# Mutating a nanobody against a HicB family antitoxin

The target is a type II toxin-antitoxin system HicB family antitoxin from Megasphaera.

Target sequence: MKVSYPAIFYEEKIGNYTVFFPDFQQVTCGDDLADAEFMAKDCLSLLITIEKEDRHKIPKPTPIEDLDMHCIDSEDWEYVRAFVKMIEIDI

Starting nanobody, numbered sequentially along the chain: EVQLVESGGGLVQPGRSLTLSCAASGFTVDELNMGWYRQAPGKQRELVAAIFRRVTIYADSVKGRFTISRDNAKNSIYLQMNSLRPEDTALYYCAALDSSQKKVYWGQGTQVTVSS

Here is the predicted structure of the unmutated complex.
């Protein structure tokens, strides 16, 4: 079974990434875009596992048009650009 | 062996402050997504705050009142809780998310009770 969730990729100045999953309110990171995409898949898999273990209803994916691109407000953190990618995994 | 040990909970009056501590062993706190979660009686456990690398995340209900921090020298994370409200009453857990191992490590929790 495949599931897909939007993730917001924030590119930072030195080329690393922070990846945020709005539906789970959680982050992962990567050293470049390819690493960030890989880490995003592993992170999504874990987040779904946690919800299942807690007997939570897994949240429905938020439509891309409803995302808030400025949802991370860290004082010492800046990004150069942000974009959305759909992250798909088999479960 | 990974262990997370929370401390600092207690009974406080509304409007007061508490600081929770979580001491980690078996890994360094800058390696994993570290966070505080809470569970009130009859409710599901919810994320309160997380820290990973330079990013912090807060639940909307605690933004501006709670601050998560990390001290690598003490291998610990903290939650500074200001302007406490009765609805902050919960069992607070420290957690570490290891996506590469597909594993979550939980502490045993520390009780925070906010009451007159």
């Amino acid at each position: 079974m495949k599931v897909s969730y939007p993730a917001i990729f924030y590119e930072e100045k030195i080329g690393n990434y922070t990846v945020f999953f709005p539906d789970f309110q959680q982050v992962t990171c990567g050293d470049d875009l390819a690493d960030a995409e890989f880490m995003a898949k592993d992170c999504l898999s874990l987040l779904i596992t946690i919800e299942k273990e807690d007997r939570h209803k897994i949240p429905k994916p938020t439509p891309i048009e409803d995302l808030d691109m400025h949802c991370i407000d860290s004082e010492d953190w800046e990004y150069v650009r942000a974009f959305v990618k759909m992250i798909e995994i088999d479960i | 062996e990974v262990q997370l040990v929370e401390s600092g909970g207690g009974l406080v009056q509304p409007g007061r402050s508490l600081t929770l501590s979580c001491a980690a062993s078996g890994f360094t706190v800058d390696e994993l997504n570290m966070g505080w979660y809470r569970q009130a009686p009859g409710k599901q456990r919810e994320l309160v705050a997380a820290i990973f690398r330079r990013v912090t995340i807060y639940a909307d209900s605690v933004k501006g009142r709670f601050t998560i921090s990390r001290d690598n020298a003490k291998n610990s994370i903290y939650l500074q809780m200001n302007s406490l409200r009765p609805e902050d009453t919960a069992l607070y857990y420290c957690a570490a998310l290891d996506s590469s191992q597909k594993k979550v490590y939980w502490g045993q929790g520390t009780q925070v009770t906010v009451s007159s």

All structures and binding effects described here are computed predictions, not laboratory measurements.

1. The first mutant changes Ile57 to Val in the nanobody's CDR2, where the isoleucine rests against the target's Phe20, Gln26 and Val27. It is expected to be a weaker binder than the starting design. Valine keeps only the Phe20 contact, and elsewhere the binder's Lys102 loses its salt bridge to target Asp42. One carbon shorter, valine probably cannot span this patch of strand. The starting design remains the current lead.

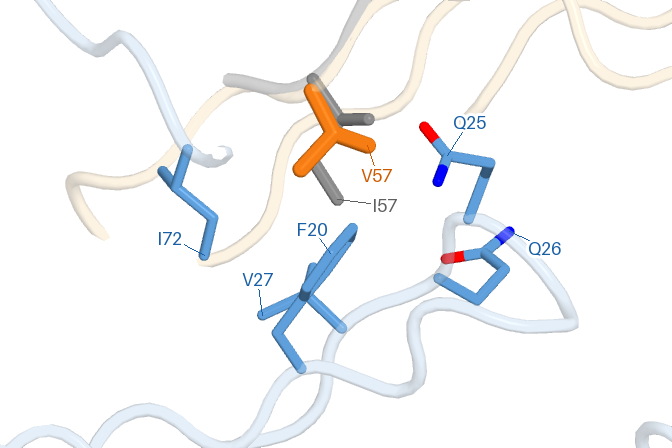
Ile57 to Val near target Phe20, Gln26 and Val27, with the old side chain gray, the new one orange and target residues blue. Dashes in these pictures mark polar contacts in a single prediction; the discussion ignores those that don't recur across predictions.

2. Ser100 to Arg alters a CDR3 residue that only grazes the target's Asp42. The mutation is predicted to improve binding. Arginine forms a salt bridge with target Asp35 and lies against Met39, while the binder's Arg54 gains a hydrogen bond to the backbone of target Asp76. A long, positively charged side chain seems well suited to reaching along this acidic helix. Arg100 is carried forward.

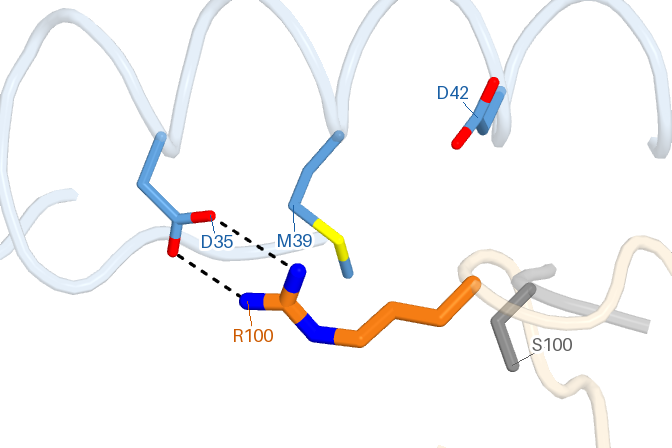
Ser100 to Arg, with target Asp35, Met39 and Asp42.

3. This mutant combines Asn33 to Met in CDR1 with Arg100 to Ser. Asn33 hydrogen-bonds to the target's Gln26 and Val27 backbone, and Arg100 engages its Asp35 and Met39. Together the mutations are expected to reduce affinity sharply. No reliable bound arrangement emerges, so new contacts cannot be described. The mutant differs from the starting design only at position 33, which suggests that the asparagine's hydrogen bonds help seat the nanobody.

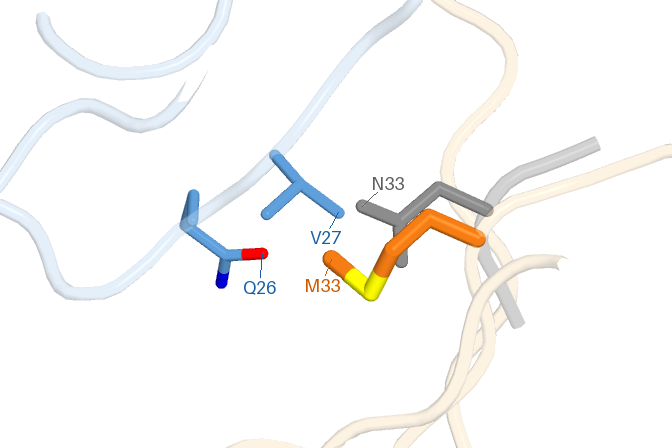
Asn33 to Met beside target Gln26 and Val27.

4. Thr56 to Ser is paired with Arg100 to Leu. The backbone of Thr56, in CDR2, hydrogen-bonds to target Ser74, while Arg100 meets target Asp35 and Met39. The pair is predicted to impair binding greatly. Ser56 keeps the backbone bond and Leu100 still touches Met39, but the salt bridge disappears, as do contacts from the binder's Arg45, Arg54 and Lys102. Losing the charge is a plausible cause, although the two mutations cannot be separated.

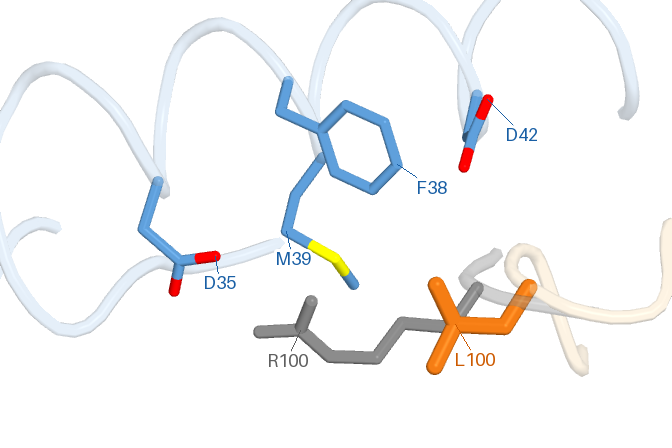
Arg100 to Leu among target Asp35, Phe38, Met39 and Asp42.

5. Arg53 to Gln replaces a CDR2 residue that lies against target Cys29. Predicted binding is essentially unchanged. Glutamine preserves that contact, though neighbouring Arg54 loses its bond to the target's Asp76 backbone. An uncharged side chain of reasonable length apparently serves about as well here. The current lead keeps Arg53.

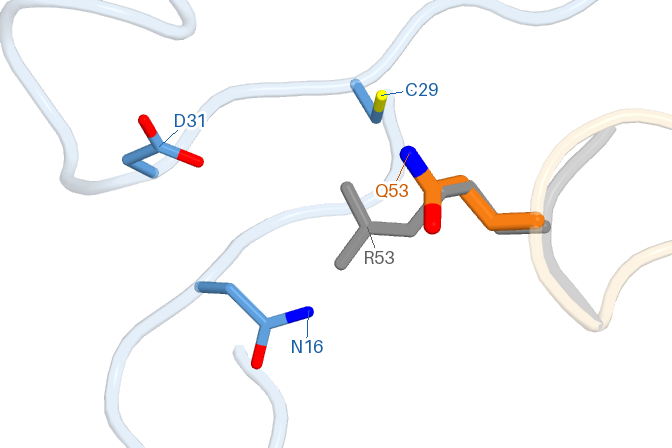
Arg53 to Gln, with target Asn16, Cys29 and Asp31.

6. Two CDR3 neighbours change, Lys102 to Arg and Lys103 to Ile. Lys102 touches target Asp42 and forms a salt bridge with it, whereas Lys103 only brushes target Leu46. Affinity is expected to stay about the same. Arg102 retains the bridge and adds a hydrogen bond to target Ser45, and Ile103 remains peripheral. CDR2, however, loses contacts with the target's Ile72, Ser74 and Asp76, which may offset the gain. Neither mutation is kept.

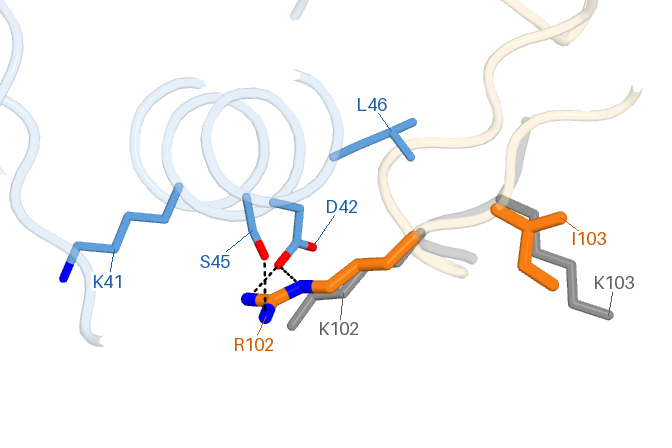
Lys102 to Arg and Lys103 to Ile near target Asp42, Ser45 and Leu46.

7. Leu97 to Ile reshapes a CDR3 side chain that sits against the target's helical Leu46 and Ile50. The mutant is expected to be a much weaker binder. Isoleucine makes only glancing contact with target Gln26 and Leu46, and several other binder contacts shift or vanish. The two residues are equal in size, but isoleucine branches nearer the backbone and probably places too little bulk against the helix.

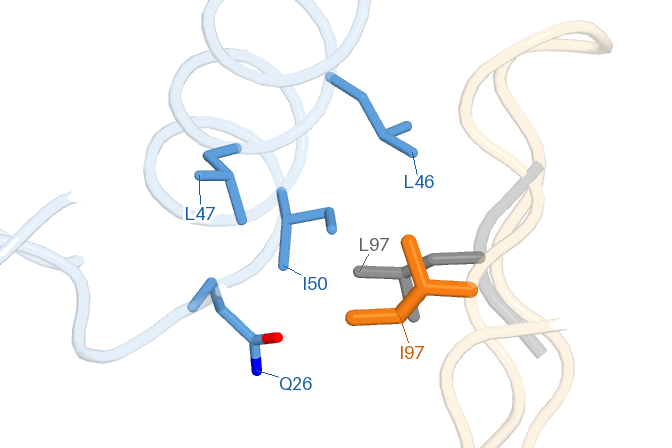
Leu97 to Ile, with target Gln26, Leu46, Leu47 and Ile50.

8. Ile57 to Gln changes a residue that, in the current lead, covers target Phe20, Gln25, Gln26 and Val27. This is predicted to impair binding severely. Glutamine touches only Phe20, and contacts around the binder's Arg45, Leu47 and Arg54 are lost or rearranged. Taken with the valine mutant, this suggests that the site needs both reach and nonpolar character, since an amide is costly to bury without hydrogen-bond partners.

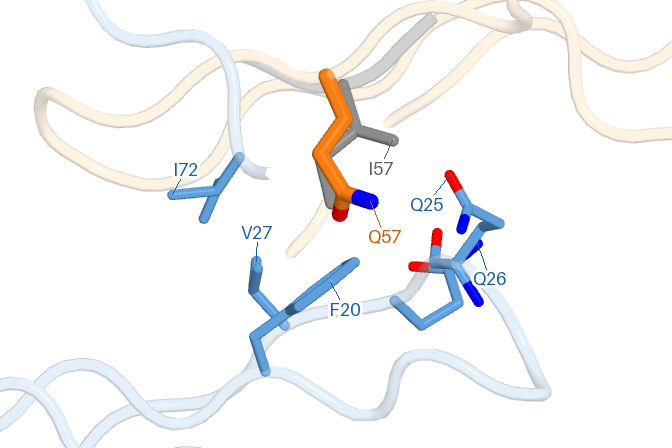
Ile57 to Gln beside target Phe20, Gln25, Gln26, Val27 and Ile72.

9. Asp98 to Phe affects a CDR3 residue that has only marginal contact with target Leu46. The mutation is expected to reduce affinity. The ring engages Leu46 no more closely; meanwhile the binder's Lys102 gains contact with target Ser45, and its Arg54 loses the bond to target Asp76. These contacts do not clearly explain the result, though aspartate may help maintain the loop's shape.

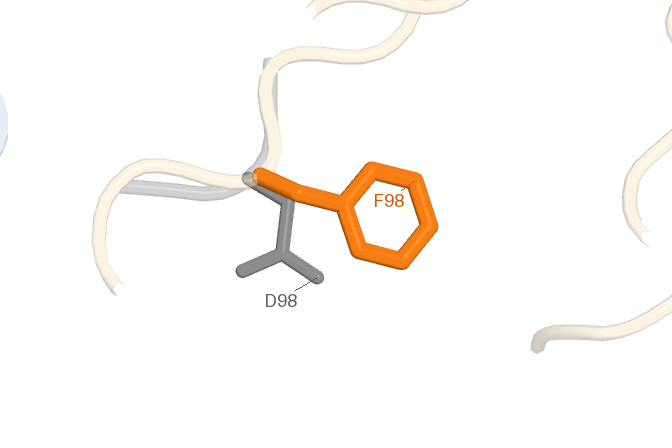
Asp98 to Phe, with no target residue near enough to be drawn.

10. Phe52 to Trp comes with Arg100 to Lys. Phe52, in CDR2, lies along the target strand formed by Val27, Thr28 and Cys29, and Arg100 contacts target Asp35 and Met39. A far weaker binder is expected. Tryptophan touches the same three residues, while lysine keeps Met39 but makes no salt bridge despite its charge. The binder's Arg45 and Leu47 also lose packing contacts. Crowding by the larger ring, lysine's shorter reach or both could be responsible.

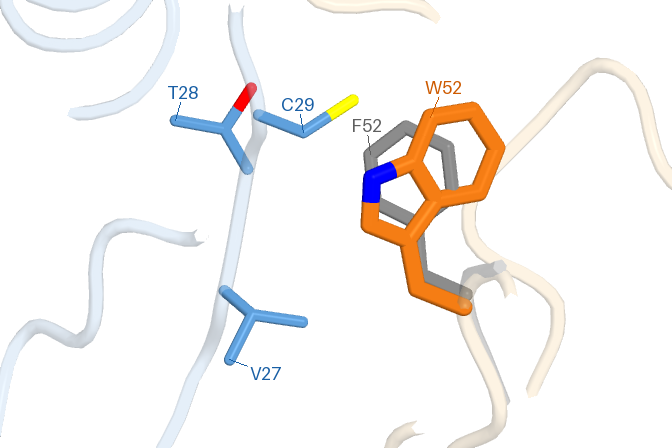
Phe52 to Trp against target Val27, Thr28 and Cys29.

11. This mutant carries Arg53 to Ser and Asp98 to Tyr. Arg53 leans on target Cys29, and Asp98 scarcely reaches target Leu46. The combination is predicted to impair binding. Serine largely gives up Cys29, tyrosine adds no firm contact, and the binder's Lys102 packs less closely with target Asp42. The outcome resembles that of phenylalanine at 98, but the shorter side chain at 53 may also contribute.

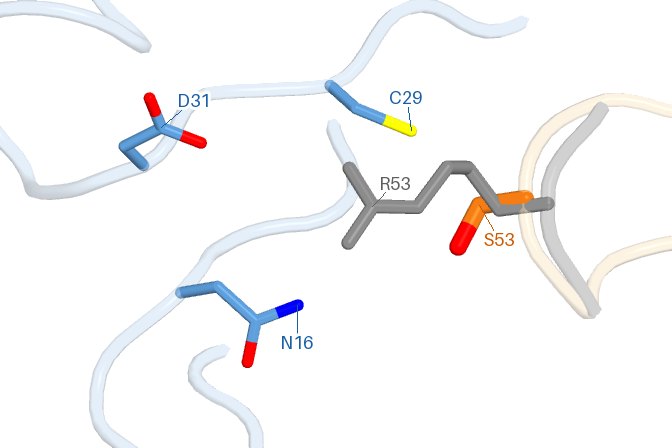
Arg53 to Ser near target Asn16, Cys29 and Asp31.

12. Phe52 to Leu replaces the ring lying over target Val27, Thr28 and Cys29. The mutation is expected to enhance affinity. Leucine keeps all three contacts, and the backbone of the binder's Arg54 gains a hydrogen bond to target Ser74. A smaller nonpolar side chain may let CDR2 settle more comfortably, a reading compatible with the mutant that carries tryptophan here. Leu52 joins Arg100 in the current lead.

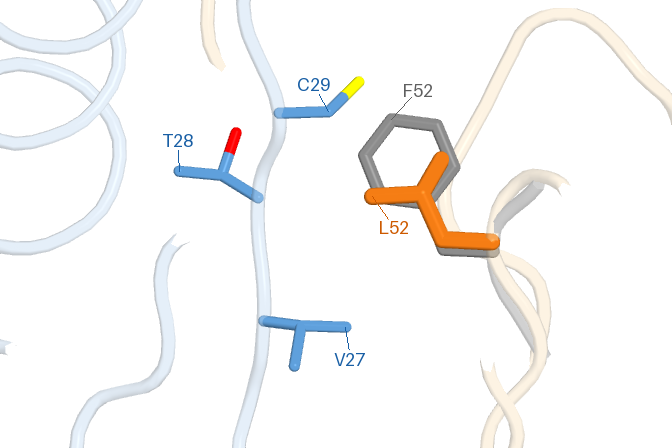
Phe52 to Leu, with target Val27, Thr28 and Cys29.

13. Ser99 to Val and Lys102 to Val are made together in CDR3. Ser99 touches target Asp42 and Cys43, and Lys102 forms its salt bridge with Asp42. This mutant is expected to be a stronger binder. Val99 adds target Met39 to the serine's contacts, while Val102 gives up the bridge and nestles against target Asp42, Ser45 and Leu46. Broader packing along the helix probably outweighs the lost charge pair, though neither valine can be credited alone. Both are carried forward.

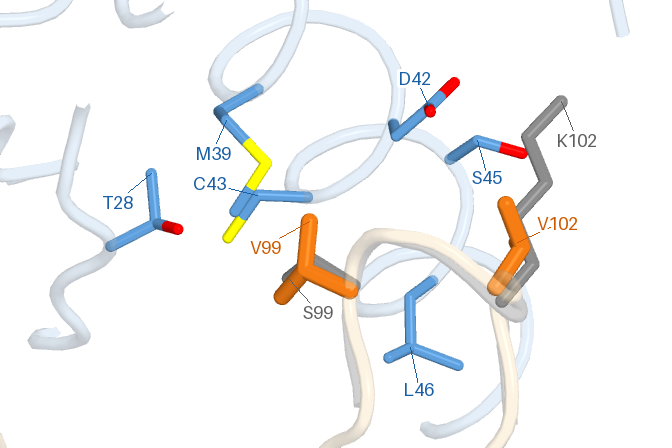
Ser99 to Val and Lys102 to Val beside target Met39, Asp42, Cys43, Ser45 and Leu46.

14. Val102 to Phe enlarges the residue that now meets target Asp42, Ser45 and Leu46. Little change in binding is predicted. The ring keeps Ser45 and Leu46 but leaves Asp42, and the binder's Arg45, Arg54 and Leu97 each lose a contact. The position seems to tolerate extra bulk without profiting from it, and the current lead retains valine.

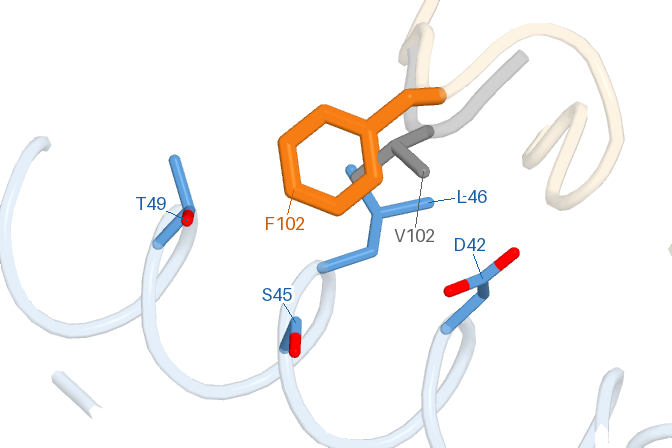
Val102 to Phe near target Asp42, Ser45, Leu46 and Thr49.

15. Leu97 to Gly removes the side chain resting on target Leu46 and Ile50. The change is expected to reduce affinity substantially. Glycine has no persistent contact with the target, and the binder's Val55 also parts from target Ile72. As with isoleucine here, the likely cause is poor coverage of the hydrophobic helix face, perhaps compounded by a more flexible loop.

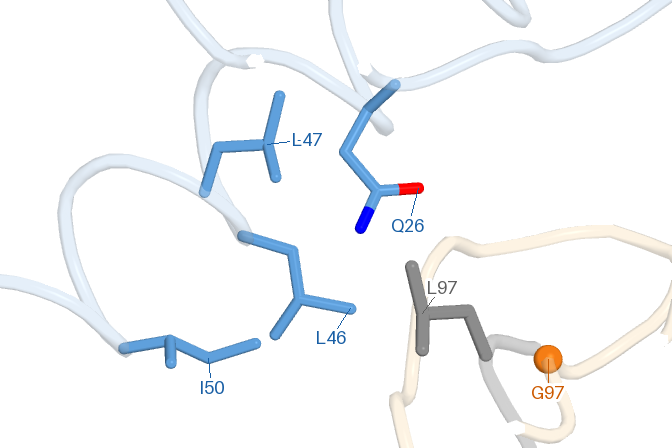
Leu97 to Gly, with target Gln26, Leu46, Leu47 and Ile50.

16. Arg100 to Thr is combined with Val104 to Ile. Arg100 engages target Asp35 and Met39, while Val104, further along CDR3, sits on target Leu46 and Ile50. The pair is predicted to impair binding heavily. The nanobody cannot be placed on the target with confidence, so contacts offer no explanation. Threonine cannot form the salt bridge and isoleucine might crowd the helix, but their separate effects are unknown.

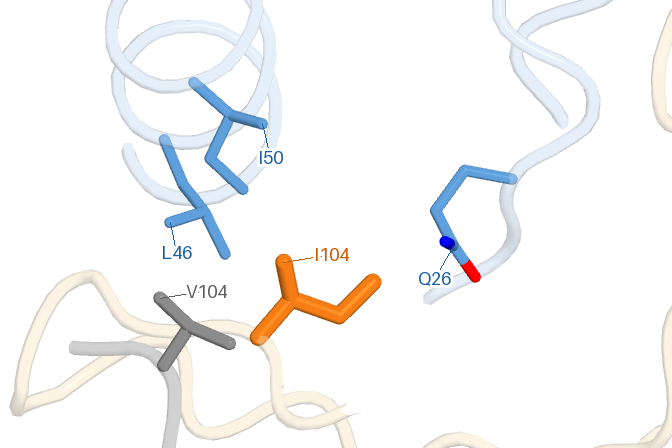
Val104 to Ile beside target Gln26, Leu46 and Ile50.

The best design overall is mutant 13, which carries Phe52 to Leu, Ser99 to Val, Ser100 to Arg and Lys102 to Val. It is expected to be a much stronger binder than the starting nanobody, and its interface is modelled with confidence.

Final sequence: EVQLVESGGGLVQPGRSLTLSCAASGFTVDELNMGWYRQAPGKQRELVAAILRRVTIYADSVKGRFTISRDNAKNSIYLQMNSLRPEDTALYYCAALDVRQVKVYWGQGTQVTVSS

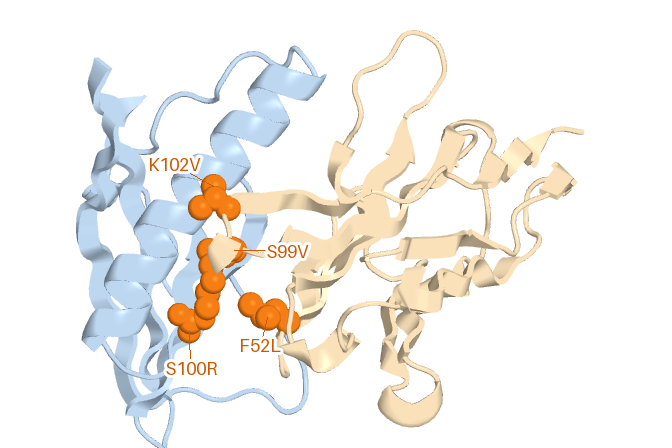
The whole final complex, with the target pale blue, the binder pale orange and side chains that differ from the start as orange spheres.

Against this target, the predictions favor a binder that covers both its strands and its helix. On the strands, they favor medium-sized nonpolar side chains: leucine at binder position 52, over target Val27 to Cys29, and isoleucine at 57, against target Phe20 and Val27. The binder's Asn33 and framework Tyr37 supply hydrogen bonds to target Gln26. Further out, binder Val55 meets target Ile72 and Trp77, and framework Arg45 pairs with target Asp54, although positions 37, 45 and 55 are never varied.

Along the helix, the predictions favor arginine at binder position 100 to reach target Asp35, leucine at 97 alongside Val104 to cover target Leu46 and Ile50, and valines at 99 and 102 as a pair. Glutamine at binder position 53 and phenylalanine at 102 appear tolerable. The predictions argue against shortening Ile57 or making it polar, removing or rebranching the side chain of Leu97, and putting an aromatic ring at 98. They also discourage replacing Asn33 or Arg100, though those losses are seen in double mutants.